# A minibinder against a streptococcal DUF3168 protein

The binder covered a patch of strands and adjoining loops on a DUF3168 domain-containing protein from the Streptococcus dysgalactiae group. On this surface, methionine, valine, leucine and tyrosine lay among histidines and charged side chains. All structures and outcomes here were computed rather than measured, and real binding may differ.

Target sequence: MESVIKHIINTCSAVVQTYFRVNPNEVPSYPYAVFTYQESGIEWEQDGCYIDIDLFDNQGTDDSRIEATLNQLKNIMKHHSVMLDDCYLRFQFSGANIIDTMSDTLQRRNIRLYLIIDWRN

Starting binder, 88 residues: HVEITPEDIAEFKANGEEIRGASAAFKKVLADHGYESLDDVEDDDVWDEAADALRDFAFAIYDVAKELGYTPEQMTDLALRLADELDQ

Computed backbone of the complex, before any changes:
């Protein structure tokens, strides 16, 4: 999973600064993305995984920047495939949602991807 | 897009029928659904079938490509380029 996590960071960072699980900066720069994974099943030589990307921005009622960032992330990850040292990855888009932040300034979106990992022998 | 030298193309061709067969299988999936390129595929099920075939093609070229100095991350792009160069 380390190589898979690194690949997701590198790929998404072409669009927006991207971190695994938590943004380590005490004072975050906006926009930024954080992702986690949840394994959905295990088959012989193949794993399934949901990837949840949380996208954060601070433009209050102006959604133009966070929506542009969301669309760019969707476009690079939808139908994305790559070979790594030990596996073949393919990503499918599962959905996106607005997440209420209870803040007048903080904006949040979730993008859910489905990742199939085909382990190489 | 990864760039491939004529010398590398010749090396892939010399390594035989498995590579050509995998390339042909990948191209057949696209052709059977009326596509010329993976980038044109919009349907998730068709894309998934094409990605399965591309995976098999990338696996088929992997050892030769590694020996020629290509990285694992270049394998799918390399396979896409080779599909255009291999005569099937």
């Amino acid at each position: 999973m380390e190589s898979v996590i690194k690949h997701i960071i590198n790929t998404c960072s072409a669009v927006v600064q991207t971190y695994f699980r938590v943004n380590p900066n005490e004072v975050p720069s906006y926009p930024y993305a954080v992702f986690t994974y949840q394994e959905s099943g295990i088959e012989w030589e193949q794993d399934g995984c949901y990837i949840d990307i949380d996208l954060f921005d601070n433009q209050g009622t102006d959604d133009s920047r966070i929506e542009a960032t969301l669309n760019q992330l969707k476009n690079i990850m939808k139908h994305h495939s790559v070979m790594l040292d030990d596996c073949y990855l393919r990503f499918q888009f599962s959905g996106a949602n607005i997440i209420d932040t209870m803040s007048d300034t903080l904006q949040r979106r979730n993008i859910r991807l489905y990742l199939i990992i085909d382990w190489r022998n | 897009h990864v760039e491939i030298t004529p010398e590398d193309i010749a090396e892939f061709k010399a390594n035989g029928e498995e590579i050509r067969g995998a390339s042909a299988a990948f191209k057949k999936v696209l052709a059977d659904h009326g596509y010329e390129s993976l980038d044109d595929v919009e349907d998730d099920d068709v894309w998934d079938e094409a990605a399965d075939a591309l995976r098999d093609f990338a696996f088929a070229i992997y050892d030769v490509a590694k020996e020629l100095g290509y990285t694992p991350e270049q394998m799918t792009d390399l396979a896409l380029r080779l599909a255009d160069e291999l005569d099937q």

The binder's helix 3 ran across the target from H79 and Q92, past R90 and Y88, to D118 and R120. Helix 4 covered the target's V82 to D85. Every mutation below was made in the binder.

## R55L

R55, on helix 3, lay against target Y88 and formed a salt bridge with target D118, although it also sat near the like charge of target R90. With leucine there, the variant scored far below the starting design. No reliable binding pose emerged, suggesting that arginine's reach and pairing with the aspartate outweighed any repulsion.

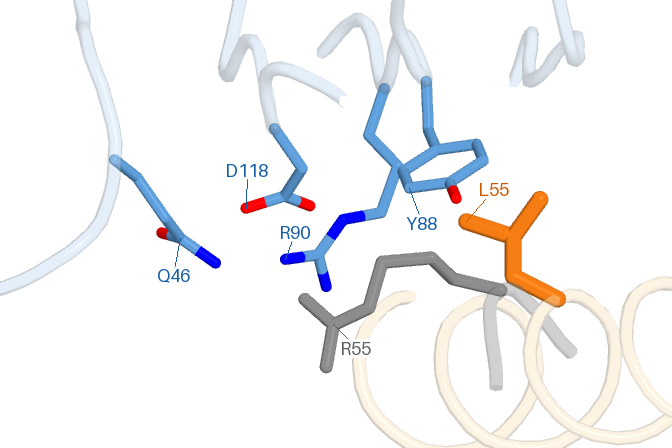
R55L, with the old side chain in gray, the new one in orange, and target Q46, Y88, R90 and D118 in blue. Throughout, dashed lines are the polar contacts of just the one model drawn; the text follows the consensus of the predictions, so the two can differ.

## L80K

L80, on helix 4, had no consistent contact with the target. Lysine was predicted to boost binding, and this variant became the running best. K80 also stayed off the target, but binder P72 gained packing against target M83, as did binder E73 against target V82. Binder A51 lost its backbone hydrogen bond to target Y88. The benefit was probably indirect, perhaps from helix 4 settling differently.

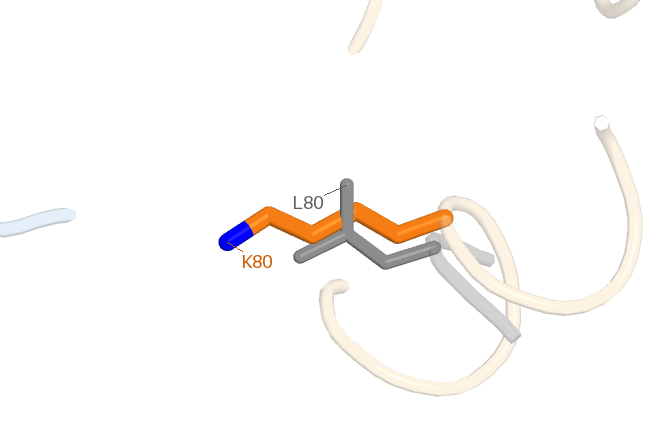
L80K, with no target residue near enough to show.

## K66G

K66, on helix 3, only grazed target D85. Computed binding went down with glycine. G66 made no lasting target contact, while the backbone bond from binder A51 to target Y88 returned. Glycine may have loosened the helix or removed a weak attraction to the aspartate.

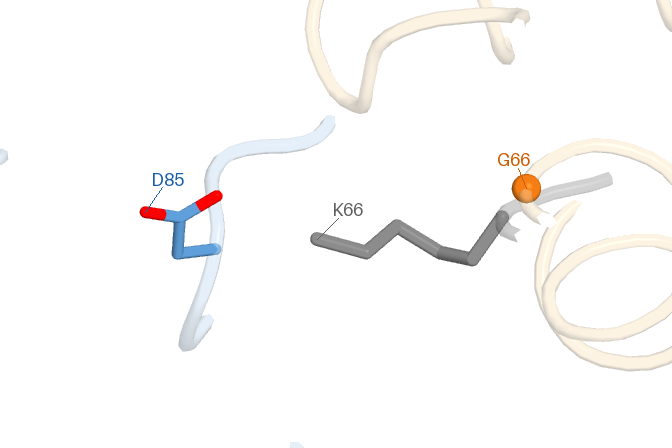
K66G beside target D85.

## D44E, Y62T and E73K

Binder D44 hydrogen-bonded to target H79, and binder Y62 rested on target M83 and R120 while bonding to D85. Binder E73 touched target V82 and L84 and shared a backbone hydrogen bond with M83. Together, the mutations were expected to reduce affinity sharply. The binder could no longer be placed with confidence. Losing the tyrosine ring was a plausible cause, but the three effects could not be separated.

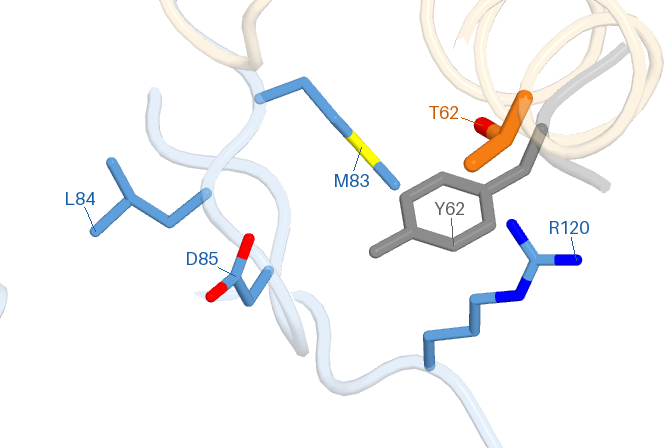
Y62T with target M83, L84, D85 and R120.

## A51W

The small A51 of helix 3 sat against target R90. Tryptophan sent computed binding steeply down and left no dependable pose. There was probably too little room for an indole where the helix lay so close to the target's strands.

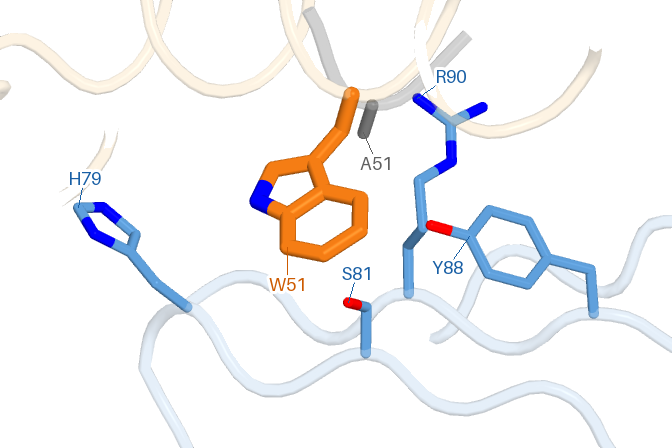
A51W among target H79, S81, Y88 and R90.

## P72F

P72, early in helix 4, nestled against target M83, L84 and D85. The phenylalanine variant scored below the running best. F72 touched the same residues, but binder E73 lost both its packing against target V82 and its backbone bond to target M83. The larger ring may have held the neighboring backbone away from the target.

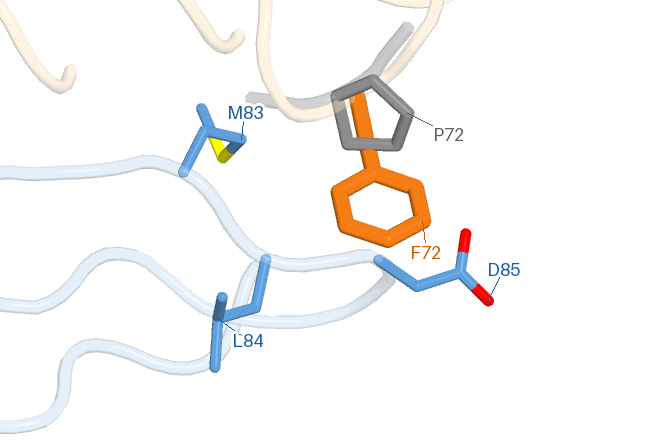
P72F against target M83, L84 and D85.

## L54V

L54, on helix 3, brushed target Y88. Valine left predicted binding about the same and was not kept. V54 packed against that tyrosine, while binder T76 lost contact with target V82 and Y88, so the gain and loss may have cancelled.

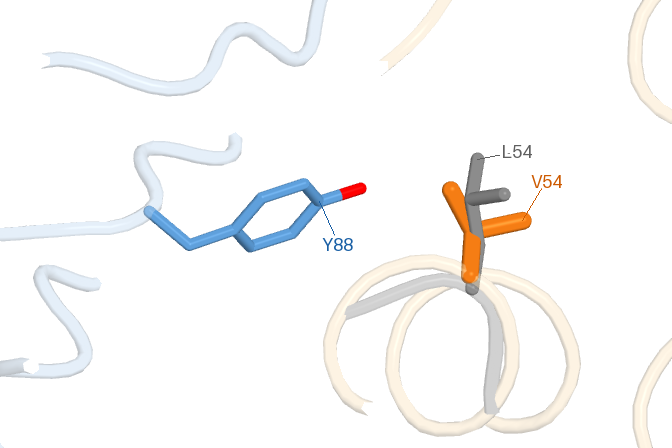
L54V next to target Y88.

## A58L

A58, a turn further along helix 3, scarcely reached target M83. Leucine was expected to enhance affinity, and it joined L80K in the running best. L58 packed against target M83 and Y88, and binder F59 gained contact with target W119, although binder T76 left target V82 and Y88. The longer nonpolar side chain probably filled space over the methionine and tyrosine that alanine had left open.

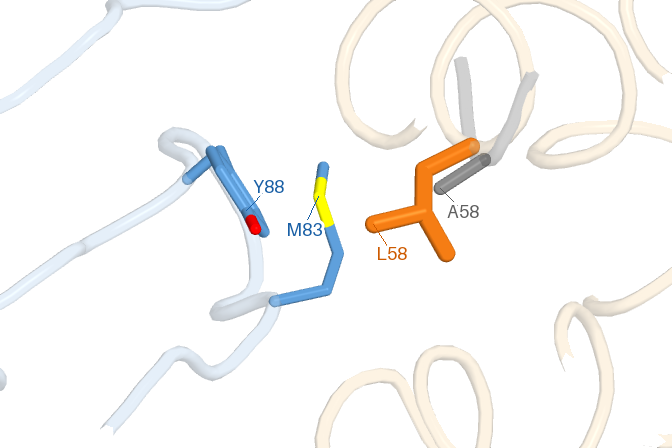
A58L with target M83 and Y88.

## G21P, D39A and D84E

Binder G21 in helix 2, D39 in a loop and D84 in helix 4 all lacked stable target contacts. The combination scored far below the running best. The new residues stayed off the target too. Binder Y62 lost its hydrogen bonds to target D85, which bonded to binder T76 instead, and binder P72 lost contact with target L84. These shifts suggested an indirect effect without identifying its source.

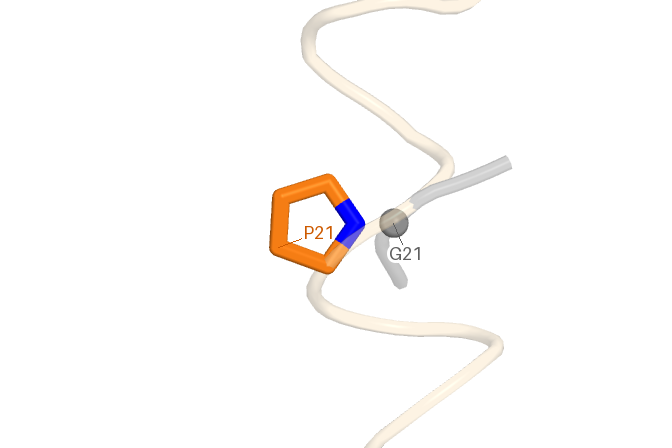
G21P, with no target residue close by.

## H1G

H1, at the binder's N terminus, did not engage the target. Computed binding held level with glycine, which was not retained. G1 made no contact either. Elsewhere, binder D63 gained a salt bridge to target R120, and binder E73 lost its backbone bond to target M83.

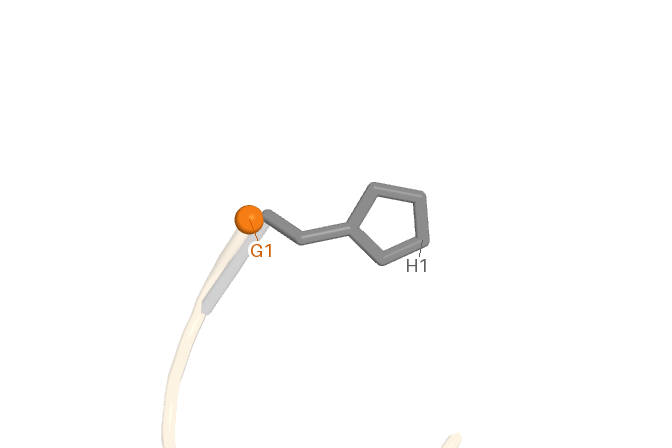
H1G, with no target residue in range.

## E85K

Binder E85, on helix 4, had no regular partner on the target. Reversing its charge made little difference to predicted binding, so the running best stood. K85 found no partner, and the same salt bridge appeared and the same backbone bond disappeared as with H1G. Charge here seemed unimportant.

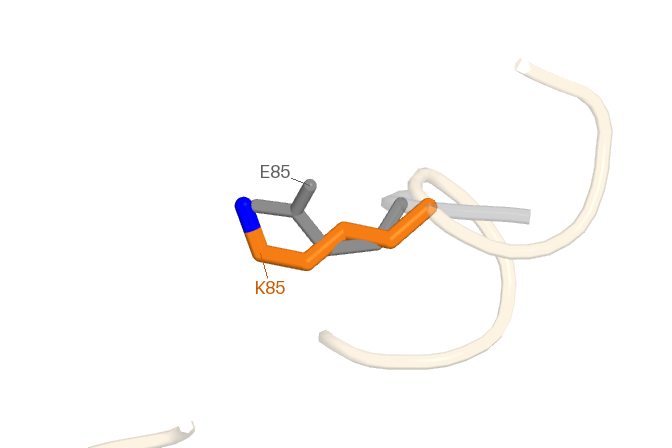
E85K, too far from the target for any of its residues to appear.

## D84E

Binder D84, outside the interface, was now mutated alone. The variant scored about level with the running best and was set aside. E84 remained out of contact, and the changes elsewhere matched those seen with H1G. D84E by itself therefore did not account for the earlier drop with G21P and D39A.

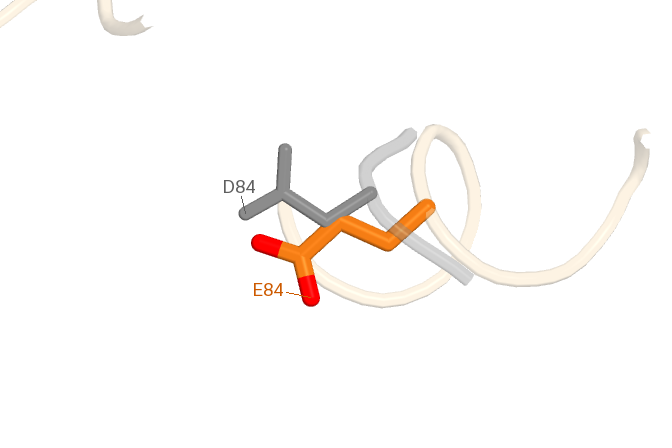
D84E, shown without nearby target residues.

## Y62R

Y62, on helix 3, packed against target M83, D85 and R120 and hydrogen-bonded to that aspartate's backbone and side chain. Arginine was predicted to diminish binding greatly. R62 only skimmed target D85 and R120. Binder F59 also lost target D118 and W119, and binder A51 lost target R90. A flexible, positive side chain probably replaced the ring poorly, particularly beside another arginine.

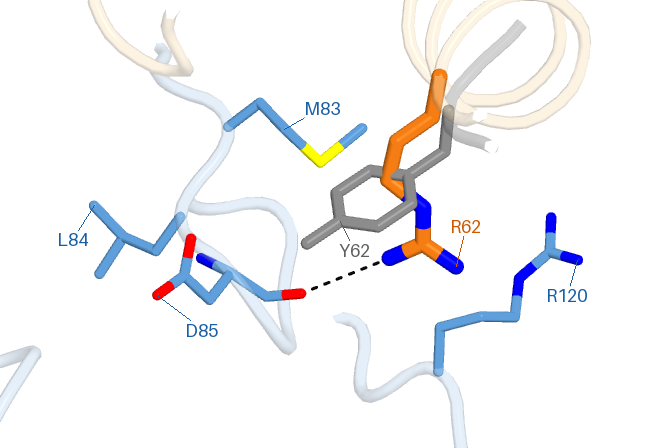
Y62R among target M83, L84, D85 and R120.

## H1G, G21P and D39A

Binder H1, G21 and D39 all lay outside the interface. Mutating them together left expected affinity essentially unchanged, and the variant was not adopted. The replacements made no target contacts, though binder D63 again paired with target R120. G21P and D39A were thus tolerated here, which suggested that their earlier result with D84E depended on the combination.

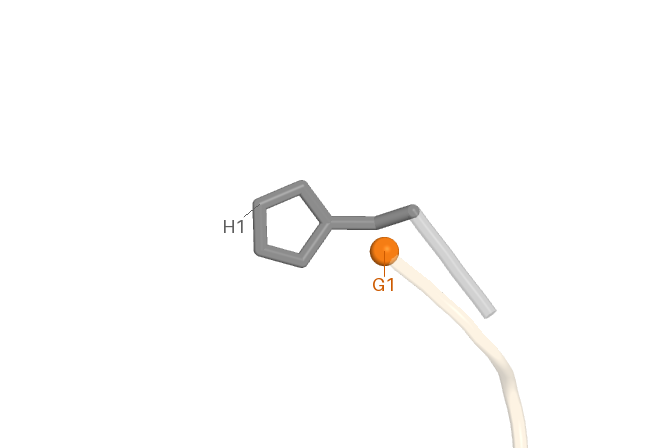
The H1G site, with no target residue close enough to draw.

## E73W

E73, on helix 4, touched target L84 and bonded backbone to backbone with target M83. With tryptophan, computed binding went down. W73 made only glancing contact with target V82, M83 and L84. Binder L58 lost target M83 and binder Y62 lost its bond to the target D85 side chain, although binder D63 paired with target R120. As at position 72, bulk may have hindered a close backbone approach.

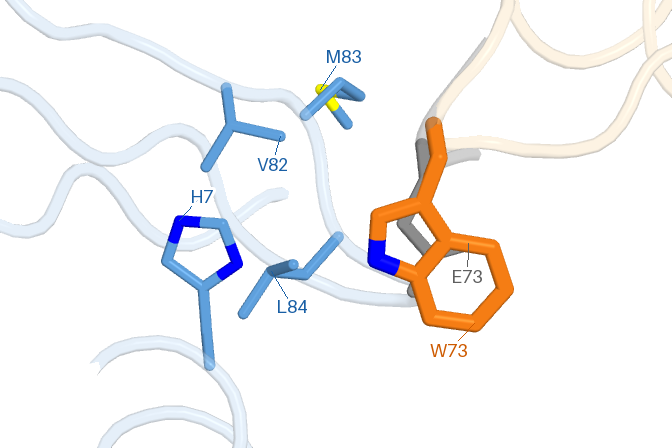
E73W with target H7, V82, M83 and L84.

## D44N, A51Y and L54G

Along helix 3, D44 hydrogen-bonded to target H79, A51 lay against target R90, and L54 lightly touched target Y88. This variant scored far below the running best and gave no trustworthy pose. Crowding by tyrosine would fit the A51W result, but a helix loosened by glycine or the lost charge at position 44 could also have contributed.

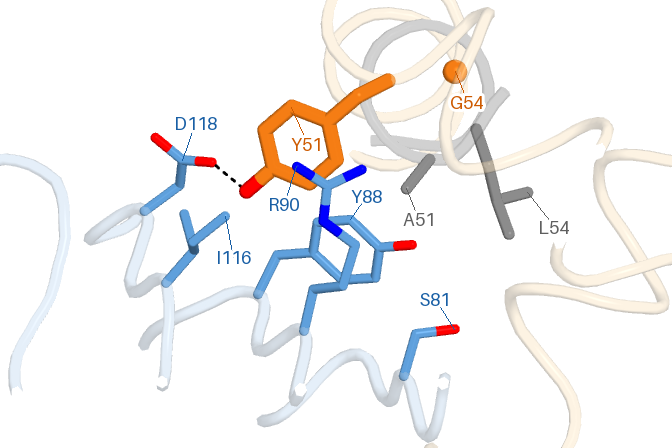
A51Y and L54G with target S81, Y88, R90, I116 and D118.

## G21P, A83P and D84E

Binder G21 in helix 2, and A83 and D84 late in helix 4, had no persistent target contacts. The set was predicted to boost binding, and all three entered the running best. None of the new residues engaged the target. Binder D63 gained its salt bridge to target R120 and binder T76 regained target V82, while binder M75 lost target M83.

Proline can bend or end a helix, so a small change in the fold was possible, but the contacts did not clearly explain the gain. A83P was never tried alone and could not be given the credit.

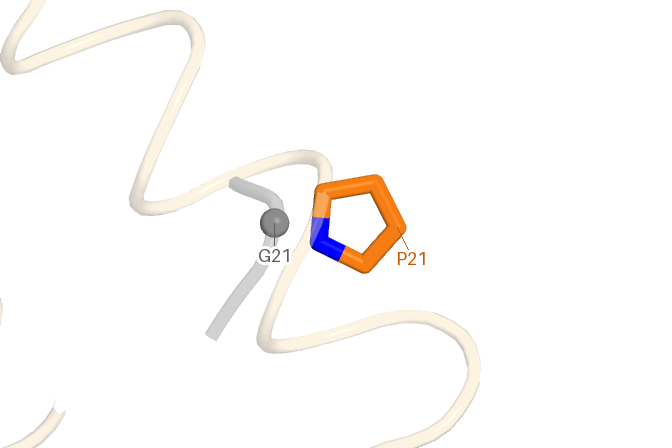
The G21P site, with no target residue within drawing range.

## W47S

W47, on helix 3, spread across target H79, H80, S81 and R90. Serine was expected to reduce affinity severely. S47 made no stable target contact, and the binder shifted, losing the hydrogen bonds from its D44 to target H79 and from its D48 to target R90 and Q92. The broad indole had probably anchored this end of the helix and positioned its polar neighbors.

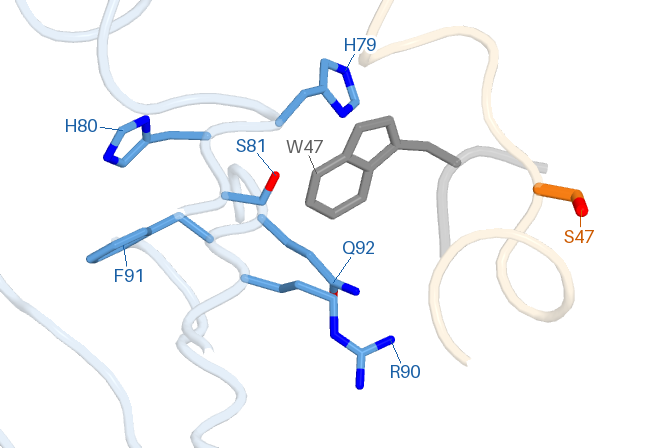
W47S with target H79, H80, S81, R90, F91 and Q92.

## Y62Q

In the running best, Y62 lay against target M83, D85 and R120 and bonded to the aspartate's backbone. The glutamine variant scored below it. Q62 kept that bond and the packing against target M83 and R120, and added a hydrogen bond to the arginine. Binder M75 regained target M83, but binder P72 lost its packing there, binder E73 lost its backbone bond, and binder T76 left target V82. Glutamine apparently supplied the polar contacts, but not the ring that may have helped seat helix 4.

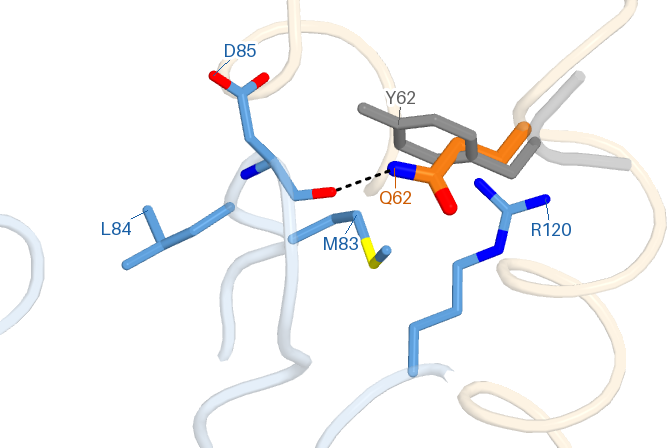
Y62Q beside target M83, L84, D85 and R120.

## The design with G21P, A58L, L80K, A83P and D84E

The overall best carried these five mutations. It scored far above the starting design, and its interface was predicted with confidence.

Final sequence: HVEITPEDIAEFKANGEEIRPASAAFKKVLADHGYESLDDVEDDDVWDEAADALRDFLFAIYDVAKELGYTPEQMTDLAKRLPEELDQ

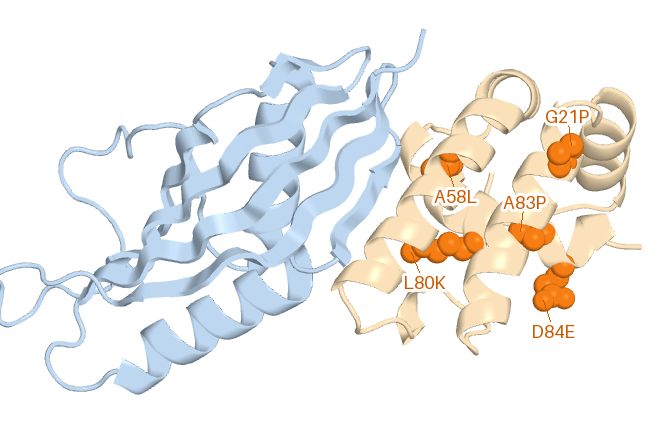
The final complex, with the target in pale blue, the binder in pale orange and the mutated side chains as orange spheres.

## What this target wants from a binder

The predictions favored a helix 3 with large side chains at specific sites: tryptophan at 47 over target H79 to S81 and R90, arginine at 55 paired with target D118, and tyrosine at 62 among target M83, D85 and R120. Leucine was preferred to alanine at 58, where it joined binder F59 in covering target M83 and Y88. Binder D44, D48, D52 and D63 supplied polar contacts to target H79, Q92, R90 and R120, although none was tested alone.

Where the binder came close to the target, the predictions favored less bulk: alanine at 51, and proline at 72 with glutamate at 73, whose backbone bonded to target M83. They disfavored aromatic residues at those three positions, as well as serine at 47, leucine at 55, arginine or glutamine at 62, and glycine at 66. Away from the interface, they favored lysine at 80 and the set of G21P, A83P and D84E. Similar sets of distant mutations moved computed binding in opposite directions, so each combination needed judging as a whole.